Biochemist: Which surface does the binder cover on this target, a CBS domain-containing protein from Alphaproteobacteria? The binder is an 82-residue minibinder, and these are the starting sequences.

Target: MRVEDILSVKGSSVVTIADGCPLVEAAQVLDSHAIGALVVVDNANRPVAVLTERDIVREIAVNGEASLNRSVANAATPSFVTAMPDESIESVMLRMTDRRVRHLPVLDPQGSLAGIISIGDVVKSKIADAEAQTAAMRQYIQS

Binder: DDDDDDDDEVRAFAAFAEAIRRMIRRISGRPGSRYARRAQRIVQSFRRNPSVSLMAEVLRQMRSVLQALLDDDDDDDDFFRR

The predicted pose of the binder on its target:
């Protein structure tokens, strides 16, 4: 199972946000789309970071009312870790664990944004594979 | 005019506070989490009597919930344990 296979099922659309955007607006974008992460883009529309719900709540916990005046750039995850479409799901799980991230933007070899994958997407895919293998085994035994 | 500006500000703040409440519920991962219930009471109390003067207190109360949630989340996050 590869990253591109998961994107084909969940969809490859990604919600982006400018690094200068107010954090309050970013919170509303996450909430309105019911998603856990945004891809942060710079003035050239290049992906540069990920902003997650955990980043927003941590910002508020640390800075309180001052958070209302801060931007996406101030709160976004400081390291930018990505995945490639042809990459195995096992490699992605290891990277998420090693780098301590729950979301990876998917960039093609040209650097274009192809999607975003979460640990929940990976786990759901592995559960579906296990259920399919169990069903195939039972059908073979019962025939 | 000033009253209209305050109404818009209060409405925008209420929407933001509601977004934070939903984030708390998702991060806590459990239905009926004590953090989700505390956040719900804070937002409901504001909605019953919304005003610009109450926004700072709502944020202070919400900050307290978030600090406690993040302390528990760091301790209970098996995904990132070594």
């Amino acid at each position: 199972m590869r990253v591109e296979d998961i994107l084909s099922v969940k969809g490859s659309s990604v919600v982006t946000i400018a690094d200068g955007c107010p954090l309050v607006e970013a919170a509303q974008v996450l909430d309105s789309h019911a998603i856990g992460a945004l891809v942060v883009v710079d003035n050239a529309n290049r992906p540069v970071a990920v902003l997650t719900e955990r980043d927003i709540v941590r910002e508020i916990a640390v800075n309180g009312e001052a958070s209302l005046n801060r931007s996406v750039a101030n709160a976004a995850t400081p390291s930018f870790v990505t995945a490639m479409p042809d990459e195995s799901i096992e490699s992605v799980m290891l990277r998420m664990t090693d780098r301590r991230v729950r979301h990876l933007p998917v960039l093609d070899p040209q650097g274009s944004l192809a999607g975003i994958i979460s640990i929940g997407d990976v786990v759901k895919s592995k559960i579906a594979d296990a259920e399919a293998q169990t069903a195939a085994m039972r059908q073979y035994i019962q025939s | 005019d000033d009253d209209d500006d305050d109404d818009d500000e209060v409405r925008a703040f209420a929407a933001f506070a509601e977004a934070i409440r939903r984030m708390i519920r998702r991060i806590s991962g459990r239905p009926g989490s004590r953090y989700a219930r505390r956040a719900q009471r804070i937002v409901q109390s504001f909605r019953r009597n919304p005003s610009v003067s109450l926004m700072a207190e709502v944020l202070r109360q919400m900050r307290s919930v978030l600090q406690a949630l993040l302390d528990d989340d760091d301790d209970d996050d098996d995904f990132f344990r070594r």

Structural biologist: Mostly a helical face, where the target's Val24, Ala27, Val57, Ile60 and Leu68 form a hydrophobic patch bordered by charged Asp31, Glu53 and Arg54. The binder's first and third helices lie across it, and its tail reaches target Met96 and Ile119. Every structure and every gain, loss or tie discussed here is computed rather than measured.

Biochemist: Binder Phe16 rests on target Val24, Ala27, Ile60 and Leu68. Suppose someone swapped in F16Y. Would that be an upgrade?

Structural biologist: No, a large predicted downgrade, with no reliable pose. The added hydroxyl probably crowds a greasy pocket that offers it little hydrogen bonding.

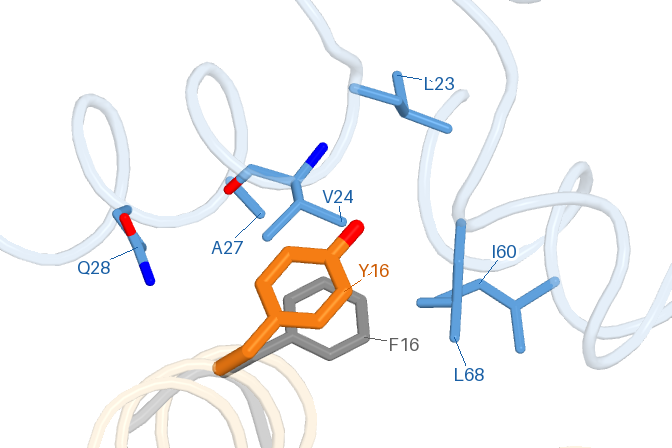
F16Y overlaid on the earlier pose, with the old side chain gray, the new one orange and target residues, including Val24, Ala27, Ile60 and Leu68, blue. Dashes in these pictures mark polar contacts in a single prediction; the description keeps to bonds found in a majority of the models.

Biochemist: Binder Ala19 sits against target Asp31. How would you describe the impact of A19R?

Structural biologist: Most likely very negative, and the binder finds no convincing placement. Arginine could pair with aspartate, but there may be room here for little more than a methyl group.

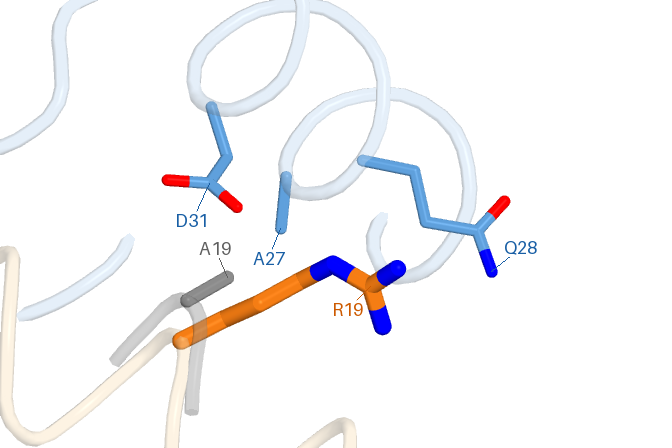
A19R with target Ala27, Gln28 and Asp31.

Biochemist: A19P+L66V changes that alanine and binder Leu66, which contacts target Val57 and Ile60. What is expected relative to the working design?

Structural biologist: Likely much impaired, with the pose uncertain. Proline breaks helical hydrogen bonding and valine suits helices poorly, so either could be responsible.

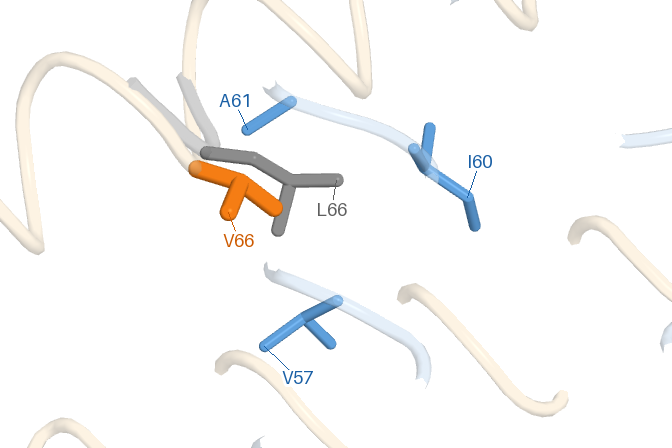
L66V overlaid on the earlier pose, with target Val57, Ile60 and Ala61.

Biochemist: Binder Ile27 lies against target Glu53, Arg54 and Val57. Would I27Q+L66V, which also replaces that leucine, be an upgrade?

Structural biologist: No, a steep predicted downgrade, without a dependable pose. A polar amide may cover target Val57 poorly, though its effect is tangled with the valine's.

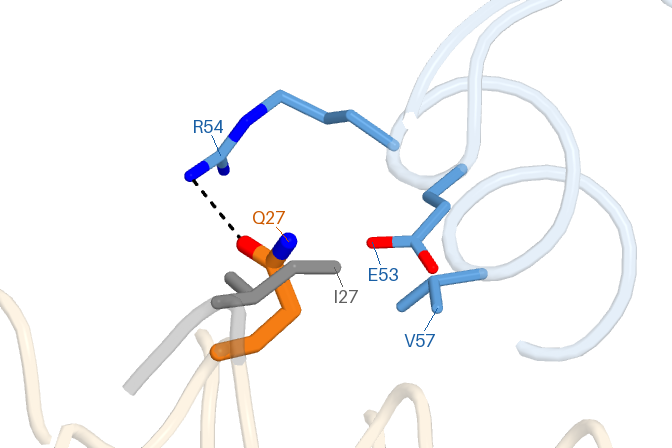
I27Q with target Glu53, Arg54 and Val57.

Biochemist: Binder Arg63 hydrogen-bonds to the backbone of target Ala61 and Val62 and leans on Ala61 and Gly64. What is the impact of R63N+L66V?

Structural biologist: Strongly negative, most likely, and no clear complex emerges. Asparagine is probably too short to reach that backbone, but L66V again clouds the interpretation.

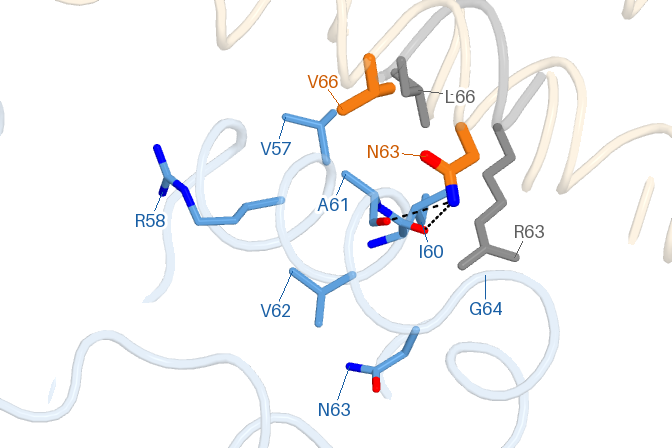
R63N and L66V with target Val57, Ile60, Ala61, Val62 and Gly64.

Biochemist: Binder Ala56 only grazes target Glu65. What is the expected outcome of A56P+L66V?

Structural biologist: Likely far poorer than the working design, with no trustworthy pose. Both mutations could unsettle the binder's third helix.

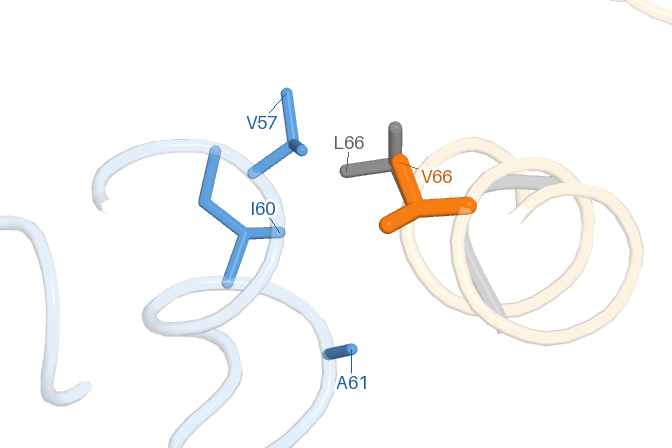
L66V with target Val57, Ile60 and Ala61.

Biochemist: Suppose I27E alone replaced the binder isoleucine beside target Glu53, Arg54 and Val57. An upgrade?

Structural biologist: No, a major predicted downgrade, and the placement becomes unreliable. Target Arg54 might welcome a carboxylate, but Glu53 would repel it and Val57 would lose hydrophobic cover. The glutamine variant is consistent with this position needing a nonpolar residue.

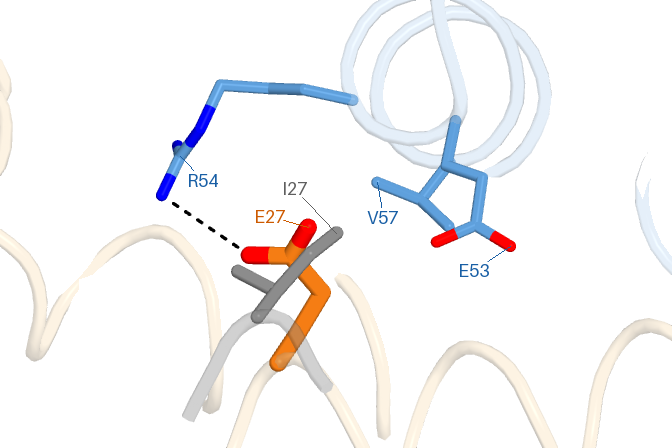
I27E with target Glu53, Arg54 and Val57.

Biochemist: Binder Met23 nestles among target Ala27, Leu30, Glu53 and Ile56, while binder Arg26 forms a salt bridge with Glu53. How would you describe M23L+R26K?

Structural biologist: Very negative, most likely, with no settled pose. Branched leucine may not fit where flexible methionine does, and lysine keeps the charge but changes its reach. Neither can be singled out.

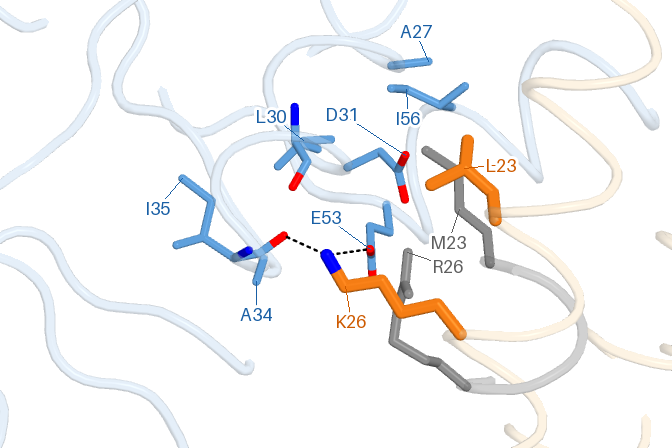
M23L and R26K with target Ala27, Leu30, Asp31, Glu53 and Ile56.

Biochemist: In the binder's tail, Phe79 touches target Met96, Thr97 and Ile119. What should we expect from F79N?

Structural biologist: Binding likely comparable to the working design's, so the mutation is not kept. The asparagine makes no lasting contact, suggesting the ring contributes little.

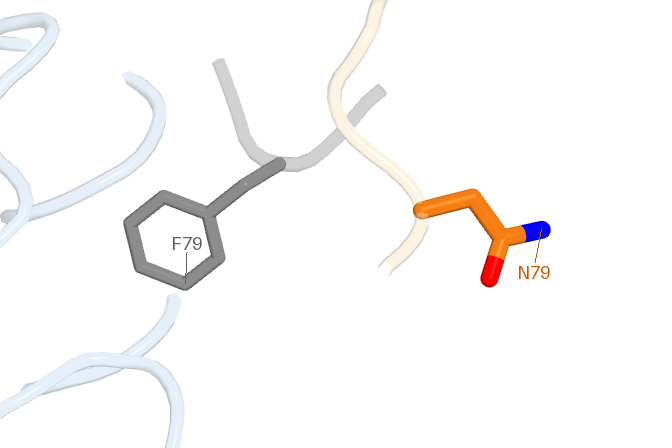
F79N with the old binder overlaid on the new pose and no target residue near enough to draw.

Biochemist: Neither binder Ile24 nor Asp71 touches the target consistently. Would I24L+D71A be an upgrade?

Structural biologist: Yes, a predicted upgrade, and it becomes the working design. Neither new residue makes steady contact, but binder Arg26 gains a salt bridge to target Asp31. Leucine and alanine both favor helices, so the benefit may be indirect, and it belongs to the pair.

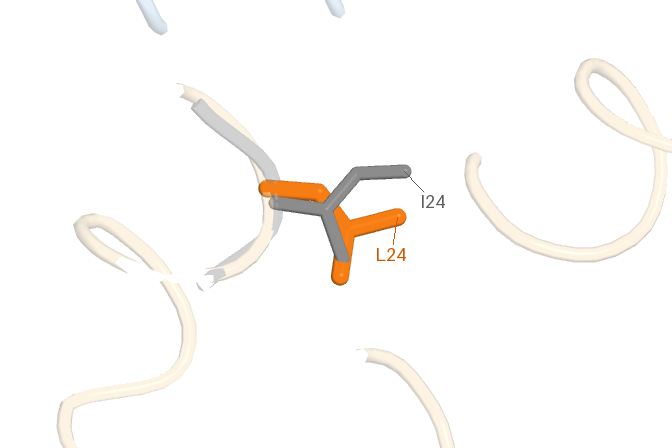
I24L, with no target residue close enough to show.

Biochemist: On that background, what is the impact of A56P alone, where the binder brushes target Glu65?

Structural biologist: Negative, most likely, though not drastically. Proline keeps the same glancing contact, so strain in the binder's helix is the likelier cause.

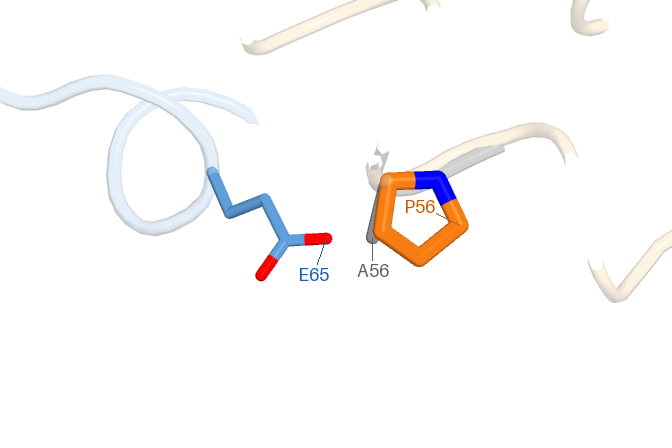
A56P with target Glu65.

Biochemist: M23L+A56P combines that proline with replacing the methionine among target Ala27, Leu30, Glu53 and Ile56. What is the expected outcome?

Structural biologist: Likely severely impaired, with no credible pose. The proline alone costs less, which suggests leucine adds damage of its own.

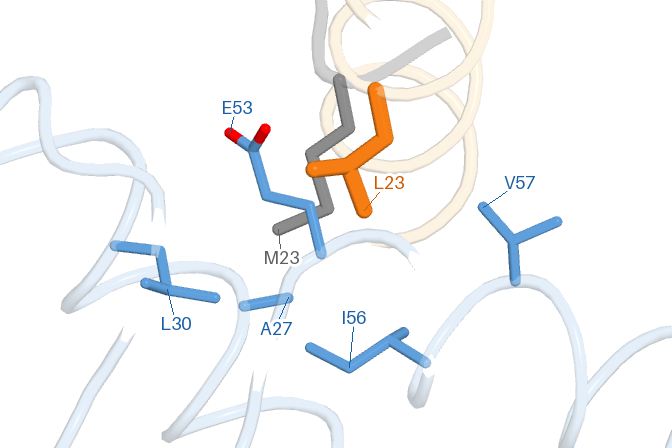
M23L with target Ala27, Leu30, Glu53 and Ile56.

Biochemist: Suppose someone tried M23L+L66V, changing that methionine and the leucine on target Val57 and Ile60. Is that an upgrade?

Structural biologist: No, a large predicted downgrade, again without a firm placement. Both positions stay hydrophobic, so shape presumably matters at one or both.

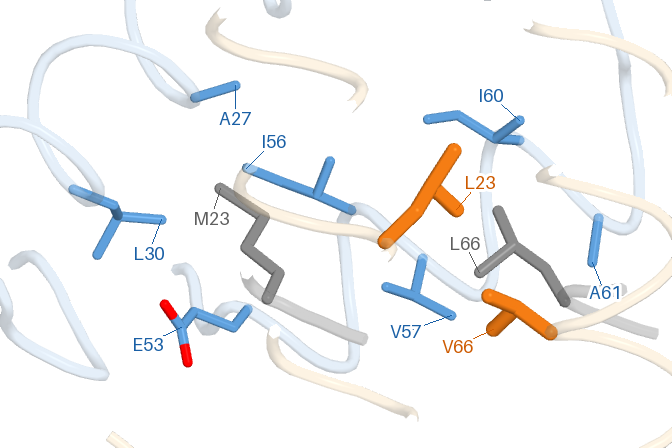
M23L and L66V overlaid on the earlier pose, with target Leu30, Ile56, Val57 and Ile60.

Biochemist: Binder Ile20 presses against target Ile60. How would you describe the impact of I20L?

Structural biologist: Positive, most likely, and it joins the working design. Leucine still meets target Ile60, while binder Arg26 loses its bridge to Asp31, so the contacts don't explain the gain. Leucine may simply sit better in the helix.

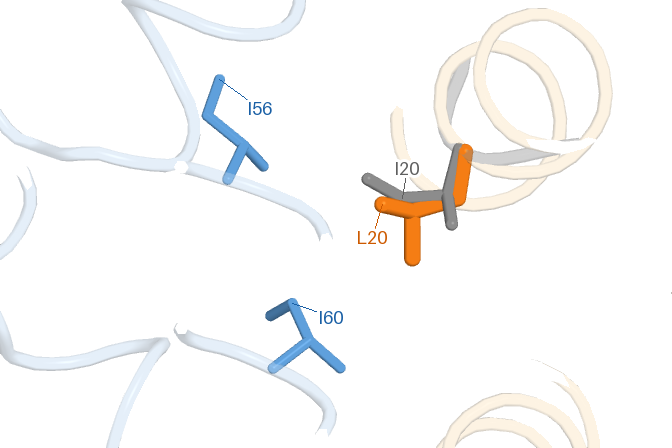
I20L with target Ile56 and Ile60.

Biochemist: What is expected of L66V by itself, replacing the leucine on target Val57 and Ile60?

Structural biologist: Likely much impaired. Valine keeps target Val57 but trades Ile60 for Ala61, while binder Leu24 reaches Val57 and binder Arg63 reaches Ile60. Branching next to the backbone may fit badly here, and could account for much of the damage in earlier pairs containing L66V.

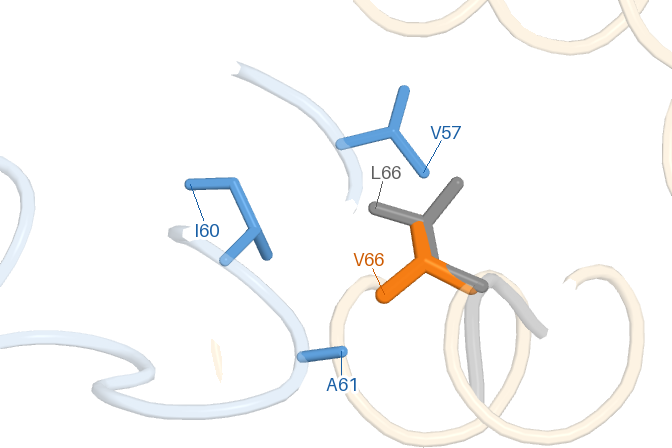
L66V with target Val57, Ile60 and Ala61.

Biochemist: L66A+D74G replaces the same leucine and binder Asp74, a loop residue with no persistent target contact. Would that be an upgrade?

Structural biologist: Yes, a predicted upgrade, and both are carried forward. Alanine touches target Ala61, glycine makes no steady contact, and binder Leu24 and Arg63 again reach Val57 and Ile60. The valine variant gains those too, so they can't explain the difference. Alanine may suit the helix and glycine may free the tail, but their shares are unknown.

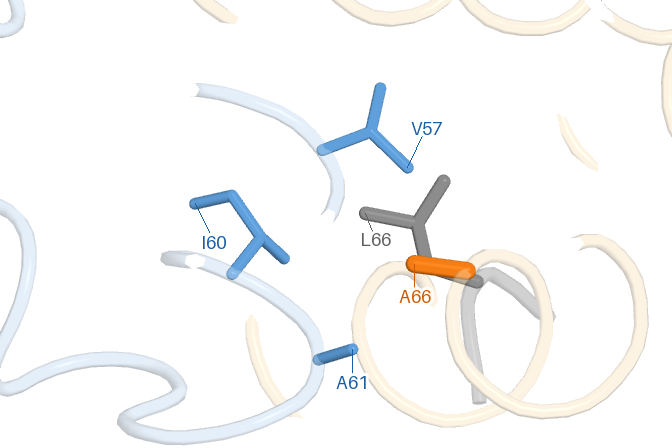
L66A with target Val57, Ile60 and Ala61.

Biochemist: Which design is best overall?

Structural biologist: The one carrying I20L+I24L+L66A+D71A+D74G, which is predicted to bind far better than the start, with a confidently modelled interface.

Final binder: DDDDDDDDEVRAFAAFAEALRRMLRRISGRPGSRYARRAQRIVQSFRRNPSVSLMAEVLRQMRSVAQALLADDGDDDDFFRR

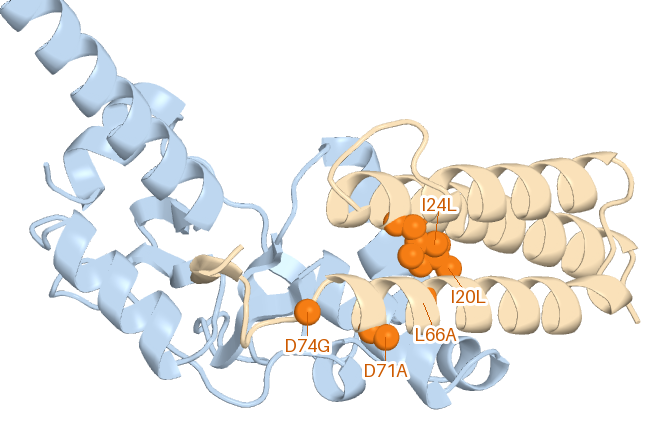
The whole final complex, with the target pale blue, the binder pale orange and side chains differing from the start as orange spheres.

Biochemist: So what does this target want from a binder?

Structural biologist: The predictions favor a closely fitted hydrophobic core. Binder Phe16 fills the pocket by target Val24 and Leu68, Leu20 meets Ile60, Met23 reaches Leu30 and Ile56, and Leu24, Ile27 and Leu70 cover Val57. Small alanines suit binder positions 19 and 66, although the latter is only seen alongside D74G.

Around the rim, the model pairs binder Arg22, Arg26 and Asp73 with target Asp31, Glu53 and Arg54, respectively, while binder Arg63 and Gln67 hydrogen-bond to the backbone at target Ala61. These contacts persist, but none is tested alone. The tail's aspartates meet target Arg100 and Arg102, and its Phe79 looks dispensable in the starting design.

On the binder, the predictions argue against a hydroxyl at position 16, a bulky residue at 19, a negative charge at 27, valine at 66, proline within the helices and probably leucine at 23.